The target is the MJ1316 RNA cyclic group end recognition domain-containing protein from unclassified Methanosarcinales, and the binder is a nanobody, with both chains numbered sequentially as shown.

Target: MHECTIYYLHRGAPDDTRIIRGSEIVSLGNSFFTLENSSSIPYHRIRRIEYGGEVVYRKGQGQNESAQ

Starting nanobody: QVQLQESGGGLVQAGGSLRLSCAASGSLDHYTMHTWYRQAPGKQREWVATMMKYDDLDYASSVEGRFTLSRDNAKNTVYLQMNSLKPEDTAVYYCNLGNFVSAYWGQGTQVTVSS

Co-folded model of the target and the binder:
Amino acid sequence: MHECTIYYLHRGAPDDTRIIRGSEIVSLGNSFFTLENSSSIPYHRIRRIEYGGEVVYRKGQGQNESAQ
Amino acid sequence: QVQLQESGGGLVQAGGSLRLSCAASGSLDHYTMHTWYRQAPGKQREWVATMMKYDDLDYASSVEGRFTLSRDNAKNTVYLQMNSLKPEDTAVYYCNLGNFVSAYWGQGTQVTVSS
Repeated sequence: MHECTIYYLHRGAPDDTRIIRGSEIVSLGNSFFTLENSSSIPYHRIRRIEYGGEVVYRKGQGQNESAQ
Repeated sequence: QVQLQESGGGLVQAGGSLRLSCAASGSLDHYTMHTWYRQAPGKQREWVATMMKYDDLDYASSVEGRFTLSRDNAKNTVYLQMNSLKPEDTAVYYCNLGNFVSAYWGQGTQVTVSS
């Protein structure tokens, strides 16, 4: 089974981006999702999603994000 | 359990338009992503477009400016409007509805663009 890899805005991380897998999400709210560590992340912070080895969502373009 | 029914494919001349529909048996508000993929004969399936919750949209560069996602929550249906079609858009188009861990797939609808 494929799961997503999610890149979201997180100040303090390298390039202000945290990387998580879909399996780390414990609940899906209307405007945010919640991680195993109880963090709630608004959907609008998502910068990129990968599924099945493909990028399936990008929320705008940064040179640092494209260098991967 | 959700069932998806795709429709709207067909044969069209280059430069023409089609609108694909993906009707879900349940509410669209329970899912975080609606995604279209396509697969041409002999090629790997490729991502076409994604609608995130709250109508954040993204498109593959090959279709950006020509394809537009939309949805009708009252009908639990997501649409892909395809304009300025090219022969290279010929493929079976698949609807995908899901969250970040699991997804439901449609059966696919054939789009054929003749020159």

Every structure and every binding effect described here was computed; none was measured.

The first step was A103S, in the nanobody's third binding loop, CDR3. In the starting design, Ala103 only grazed the target's Tyr51. There is reason to expect that A103S makes binding to the target weaker. The model could not place the serine reliably, so there are no new contacts to read. One plausible reason is that a polar hydroxyl gains little beside an aromatic ring. The starting design remained the incumbent.

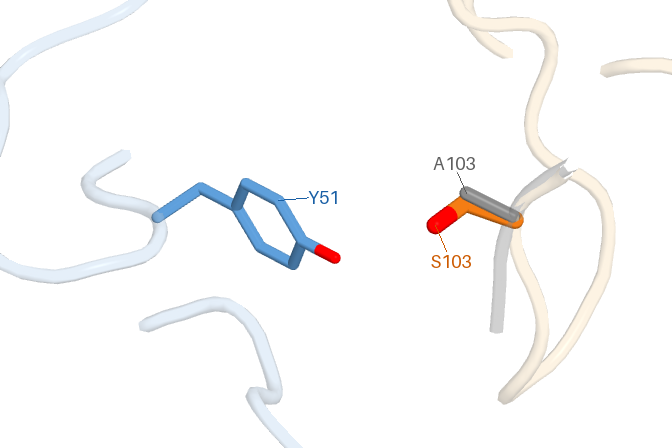
A103S laid onto the earlier design's pose, with the old side chain in gray, the new one in orange and the target's Tyr51 in blue. Only one of the repeated predictions is pictured each time, with dashes for its possible hydrogen bonds; only those that persist from model to model count as bonds in the text.

The second step combined D56G + N99F. Asp56, in CDR2, lay against the target's Tyr57 and formed a salt bridge with its Lys59, while Asn99, in CDR3, rested on Leu28. The entry for D56G + N99F reads, as a prediction: unfavorable for binding. Neither new residue could be positioned with confidence. Glycine has no side chain with which to answer the charge of Lys59, which may account for part of the loss, but the pair was not separated. The incumbent stayed.

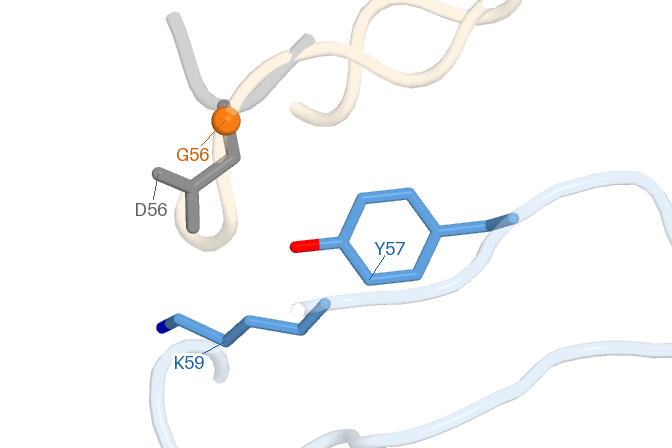
D56G laid onto the earlier design's pose, near the target's Tyr57 and Lys59.

Next came D56K + F100L. Asp56 still had its salt bridge to the target's Lys59. Phe100, in CDR3, sat among Cys4, Ile6, Ile25, Leu28 and Ile49 of the target, and its backbone hydrogen-bonded to that of Cys4. Our calculations indicated that D56K + F100L disfavored complex formation with the target. Again the new side chains had no dependable placement. Lysine at 56 would put like charges near each other, a likely problem, though the share owed to F100L is unknown. Nothing was carried forward.

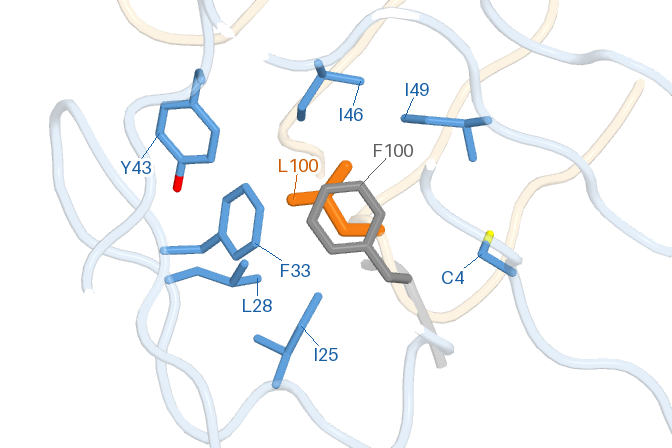
F100L in close-up, with the target's Cys4, Ile25, Leu28, Phe33, Tyr43, Ile46 and Ile49.

The fourth step was Y54D, in CDR2. Tyr54 leaned on Asn30, Ser31 and Tyr43 of the target, and its side chain hydrogen-bonded to the backbone of Asn30 and Ser31. The target is predicted to associate less readily with the Y54D variant than with the incumbent. The aspartate's position was not resolved. Aspartate is smaller and has no ring, so it probably could not replace all that Tyr54 was doing. The incumbent was unchanged.

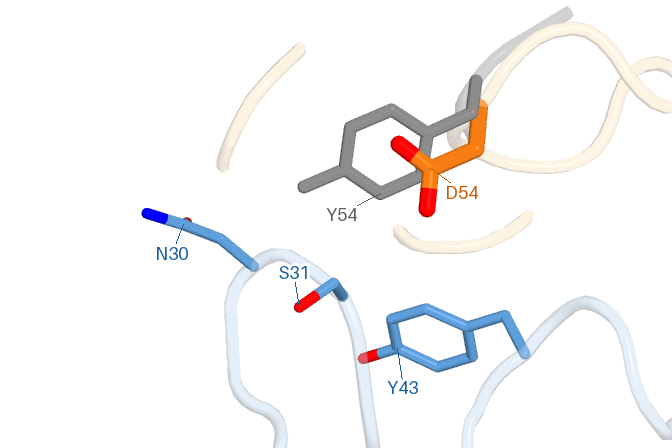
Y54D laid onto the earlier design's pose, with the target's Asn30, Ser31 and Tyr43.

The fifth step was T32L + F100L. Thr32, in CDR1, touched the target's Leu28 and Tyr43, and Phe100 held the greasy cluster described above. Status of T32L + F100L: predicted affinity improved over the incumbent. The nanobody shifted on the target. Leu32 kept Tyr43, and Leu100 settled among Ile6, Ile25, Phe33, Tyr43 and Ile46, without the backbone bond to Cys4. Lys53 now hydrogen-bonded to the backbone of Asn30, and Asp56 to Tyr57. Two leucines suit such nonpolar surroundings, but the credit cannot be divided between them. Both were carried forward in the new incumbent.

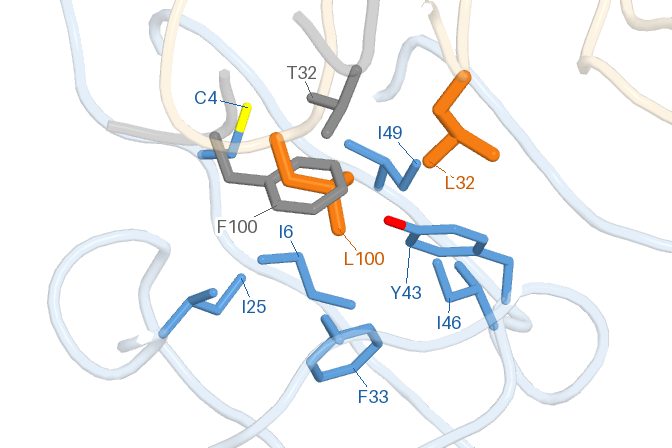
T32L + F100L in close-up, with the target's Cys4, Ile6, Ile25, Phe33, Tyr43, Ile46 and Ile49.

Y54D was then tried on this new incumbent, in which Tyr54 kept only its contact with the target's Tyr43. The thing to know about Y54D here is that it is predicted to strengthen the interaction with the target, and by a large margin. Asp54 made just a glancing contact with Lys59. Opposite charges may help, and in the shifted pose there was less tyrosine contact to give up, but so slight a touch does not fully explain so large a gain. Y54D joined T32L and F100L in the incumbent.

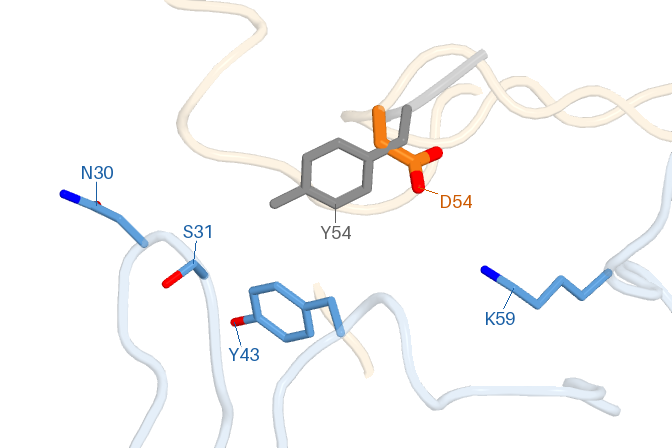
Y54D in close-up, with the target's Asn30, Ser31, Tyr43 and Lys59.

Step seven was L57P, in CDR2, where Leu57 rested against the target's Gln63. There is reason to expect that L57P makes binding to the target much weaker. The proline had no trustworthy placement. Proline restricts the backbone, which may have disturbed a loop that carries many contacts. The incumbent held.

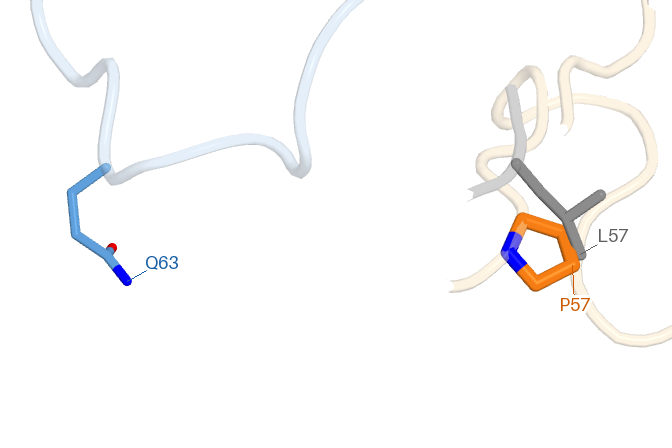
L57P in close-up, with the target's Gln63.

The next step paired M52F + V101S. Met52, in CDR2, touched the target's Ile49 and Tyr57, and Val101, in CDR3, sat against Ile25 and Leu28. The entry for M52F + V101S reads, as a prediction: strongly unfavorable for binding. The nanobody adopted a different pose. Phe52 met Tyr43, Ile46 and Tyr57, while Ser101 lost both nonpolar neighbors and gained a backbone-to-backbone hydrogen bond with Glu3. Trading valine for a small polar residue is a likely cost, though this pair alone does not prove it. The incumbent stayed.

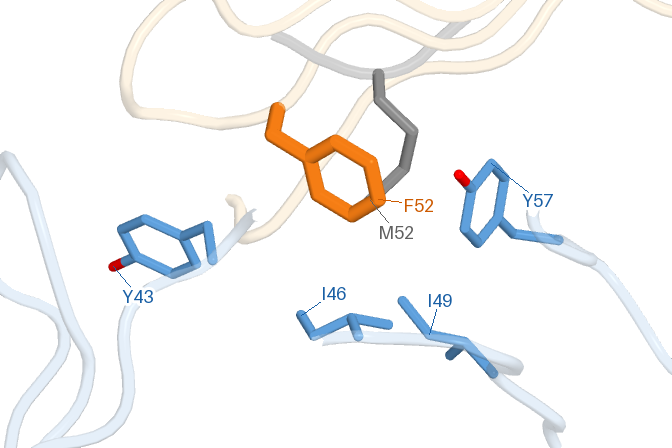
M52F in close-up, with the target's Tyr43, Ile46, Ile49 and Tyr57.

Step nine was T50Q + V101S. Thr50, in CDR2, touched the target's Tyr57, and its side chain hydrogen-bonded to the backbone of Val56; Val101 was as before. Our calculations indicated that T50Q + V101S disfavored complex formation with the target. Gln50 reproduced the threonine's contacts, and Ser101 again had only the backbone bond to Glu3. The pose shifted, and Trp47 lost its hydrogen bonds to Glu54 and Val56. That loss, together with the missing valine contacts, is a reasonable explanation. Neither substitution was kept.

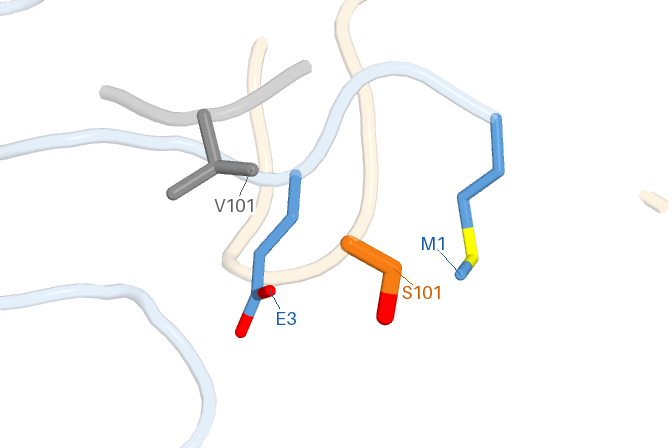
V101S, with the old binder laid onto the new pose, near the target's Met1 and Glu3.

Then came V101S + A103S, replacing the valine at Ile25 and Leu28 and the alanine that brushed the target's Tyr51. The target is predicted to associate far less readily with the V101S + A103S variant than with the incumbent. Neither serine could be located with confidence. Both changes add polarity where the neighbors are largely nonpolar or aromatic, which probably hurts. The incumbent was unchanged.

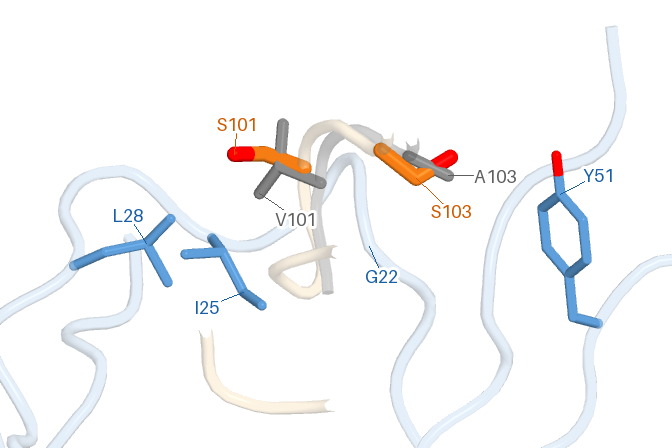
V101S + A103S laid onto the earlier design's pose, with the target's Gly22, Ile25, Leu28 and Tyr51.

Step eleven was S102A, in CDR3, where Ser102 had no lasting contact with the target. Status of S102A: predicted affinity much diminished versus the incumbent. Ala102 made no steady contact either, but the pose shifted: Asp58 lost its salt bridge with the target's Arg58, Asp56 its bond to the backbone of Gly60, and Leu100 its contact with Tyr43. The harm therefore looks indirect, and the contacts do not say why losing one hydroxyl would cause it. The serine stayed.

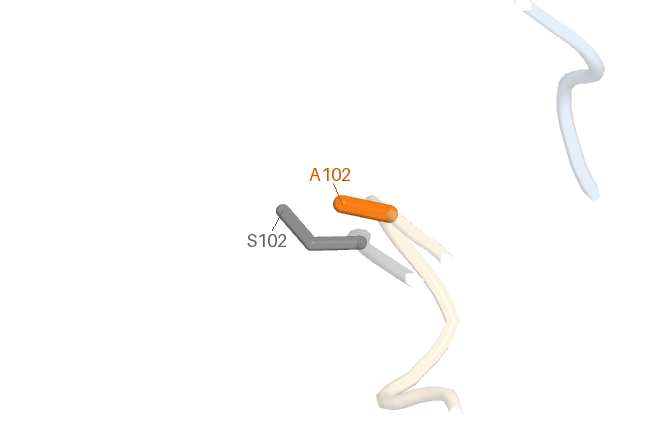
S102A in close-up, with no target residue near enough to be drawn.

V101R followed, at the valine lying against the target's Ile25 and Leu28. The thing to know about V101R is that it is predicted to weaken the interaction with the target severely. The arginine had no settled position. A long, charged side chain is a poor match for two greasy neighbors, the likeliest reason. The incumbent kept its valine.

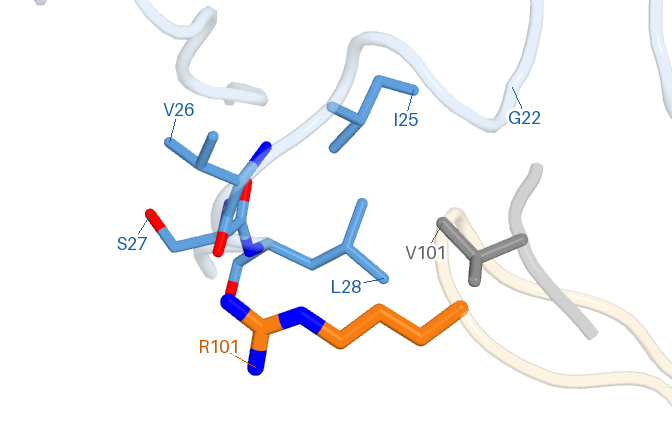
V101R laid onto the earlier design's pose, with the target's Gly22, Ile25, Val26, Ser27 and Leu28.

The thirteenth step tested V101S alone, at the same valine and the same two target residues. There is reason to expect that V101S makes binding to the target much weaker. No reliable placement emerged for the serine. With no partner to share the blame, the substitution itself is implicated, probably because serine is smaller and more polar than valine. Val101 remained.

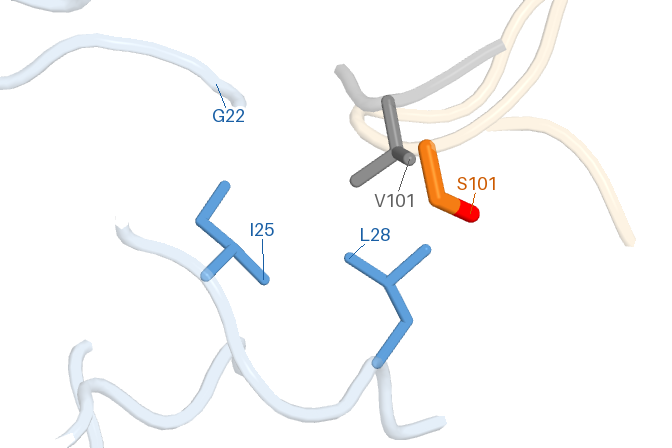
V101S laid onto the earlier design's pose, with the target's Gly22, Ile25 and Leu28.

Next was M52F + S102A. Met52 touched the target's Ile49 and Tyr57; Ser102 had no steady partner. The entry for M52F + S102A reads, as a prediction: strongly unfavorable for binding. Phe52 moved to Tyr43, Ile46 and Tyr57, Ala102 skimmed His2 and Tyr51, and Trp47 lost its hydrogen bonds to Glu54 and Val56. S102A had been costly alone, so the part played by M52F stays unclear. Neither was adopted.

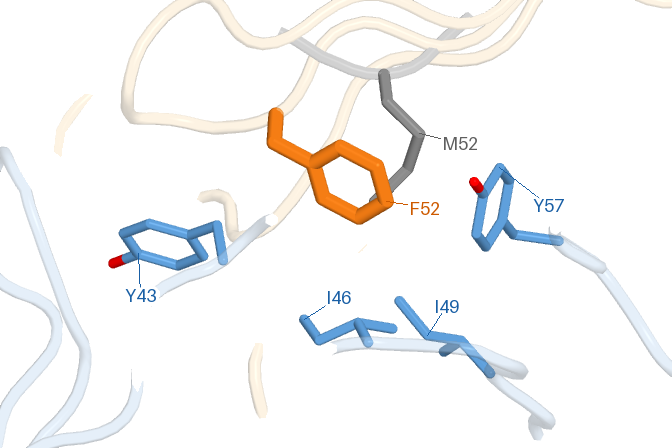
M52F in close-up, with the target's Tyr43, Ile46, Ile49 and Tyr57.

Step fifteen was G98L, at a CDR3 glycine without a steady target contact. Our calculations indicated that G98L disfavored complex formation with the target. Leu98 did reach Cys4 and Tyr51, but the pose shifted, Met33 left Ile49, and Trp47 lost its contacts with Glu54. The added bulk probably forced that rearrangement. The glycine stayed.

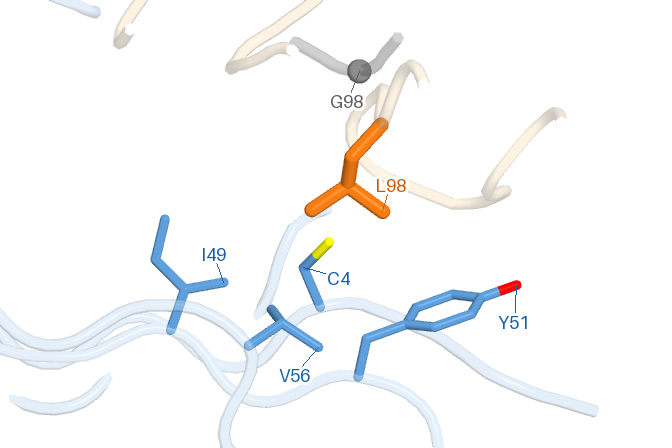
G98L in close-up, with the target's Cys4, Ile49, Tyr51 and Val56.

V101S + S102A came next, altering the valine against the target's Ile25 and Leu28 and its contact-free neighbor. The target is predicted to associate far less readily with the V101S + S102A variant than with the incumbent. Neither residue was placed dependably. Each substitution had already been costly alone, and losing valine's nonpolar surface is the easier part to explain. The incumbent held.

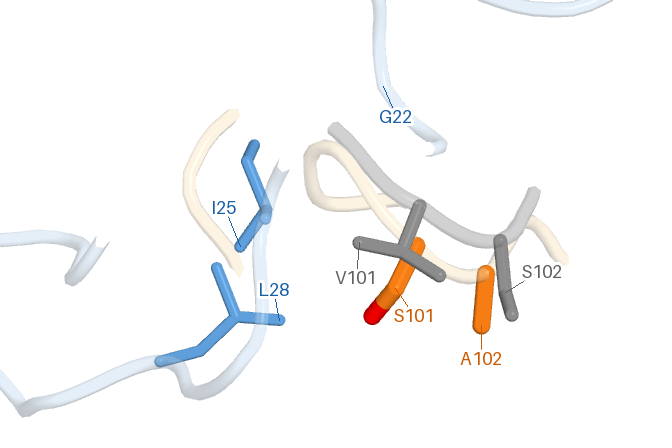
V101S + S102A laid onto the earlier design's pose, with the target's Gly22, Ile25 and Leu28.

Step seventeen was N99F, at the CDR3 asparagine resting on the target's Leu28. Status of N99F: predicted affinity diminished versus the incumbent. Phe99 touched both Ile25 and Leu28, yet Leu100 lost Phe33 and Tyr43, and Val101 lost Ile25. The larger ring probably crowded its neighbors out. Asn99 stayed.

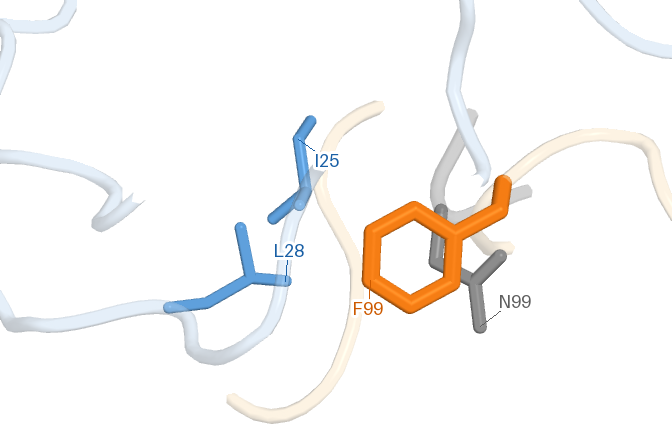
N99F, with the old binder laid onto the new pose, near the target's Ile25 and Leu28.

Then came D54N + D58E, both in CDR2. Asp54 grazed the target's Lys59; Asp58 lay against Tyr57 and Arg58, with a salt bridge to Arg58 and a side-chain hydrogen bond to its backbone. The thing to know about D54N + D58E is that it is predicted to weaken the interaction with the target severely. Asn54 had no steady contact, and Glu58 barely met Val56 and Arg58, without the salt bridge. Glutamate keeps the charge but is longer, so it may not fit the same spot. The two effects were not separated, and both aspartates stayed.

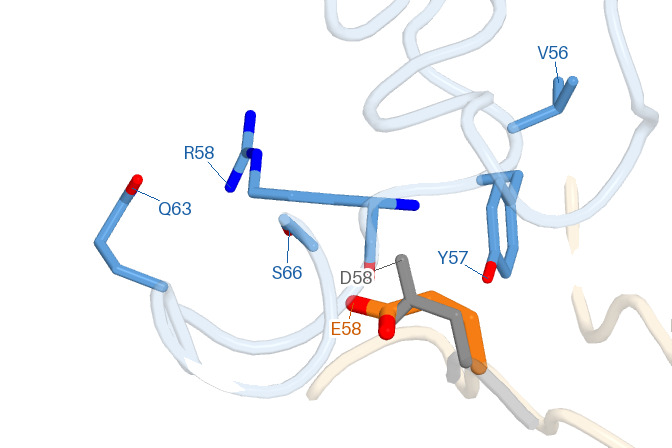
D58E in close-up, with the target's Val56, Tyr57, Arg58, Gln63 and Ser66.

The nineteenth step was M33A + V101S. Met33, in CDR1, touched the target's Ile49, and Val101 sat against Ile25 and Leu28. There is reason to expect that M33A + V101S makes binding to the target much weaker. Neither new residue had a confident position. V101S was already enough to cause a large loss, so M33A cannot be judged, though alanine offers less surface to Ile49. The incumbent was unchanged.

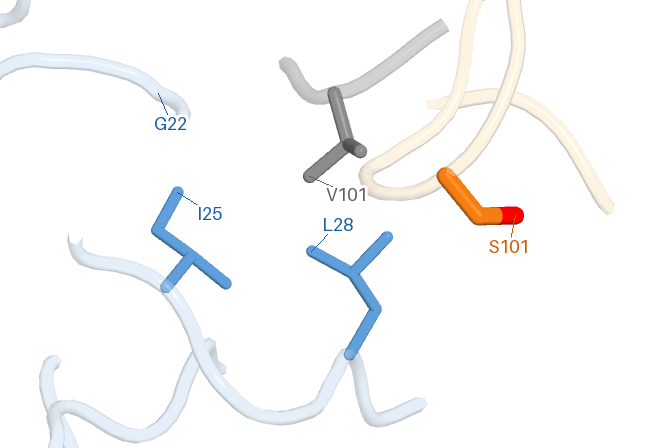
V101S laid onto the earlier design's pose, with the target's Gly22, Ile25 and Leu28.

The overall best was therefore the starting nanobody with T32L, F100L and Y54D, predicted to bind far better than the start, in a pose modelled with moderate confidence.

Final nanobody: QVQLQESGGGLVQAGGSLRLSCAASGSLDHYLMHTWYRQAPGKQREWVATMMKDDDLDYASSVEGRFTLSRDNAKNTVYLQMNSLKPEDTAVYYCNLGNLVSAYWGQGTQVTVSS

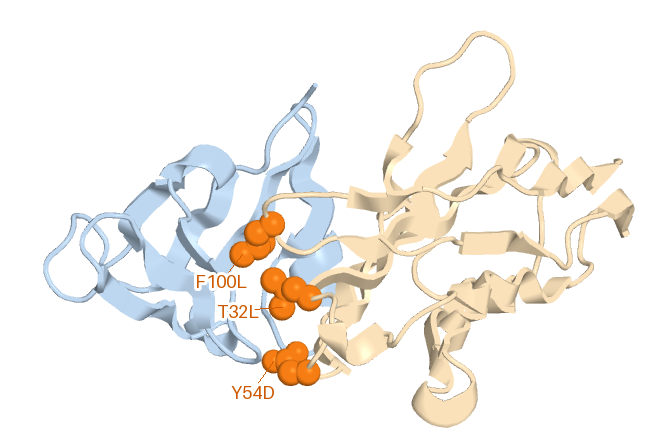
The whole final complex, with the target in pale blue, the binder in pale orange, and Leu32, Asp54 and Leu100 as orange spheres.

What this target wants, as far as the predictions go, is a nonpolar CDR3 tip and an acidic CDR2. Position 101 gave the clearest lesson: valine suits the target's Ile25 and Leu28, and serine and arginine were both costly. Leucines at 32 and 100 suit the area around Ile25, Phe33 and Tyr43, but they were favored as a pair, and F100L did not rescue a design that also carried D56K. Around them, the predictions favor small or modest residues: glycine at 98, asparagine at 99, serine at 102 and alanine at 103. Added bulk at 98 or 99 brought new contacts but cost others.

In CDR2, aspartates at 56 and 58 face the target's Lys59, Gly60 and Arg58, and the predictions favor keeping them, although every change there was tested alongside another. Aspartate at 54 helped only after the leucines had shifted the pose, so its value depends on context. Leucine at 57 is better not swapped for proline. Trp47 and Thr50 bond to the backbone of Val56, and poses in which Trp47 lost its hold on Glu54 fared worse. Met33 and Met52 offer nonpolar contact to Ile49, but their replacements were never tested alone. Above all, the predictions advise against polar or charged side chains at 101, and against judging a substitution by its own new contacts while ignoring those its neighbors lose.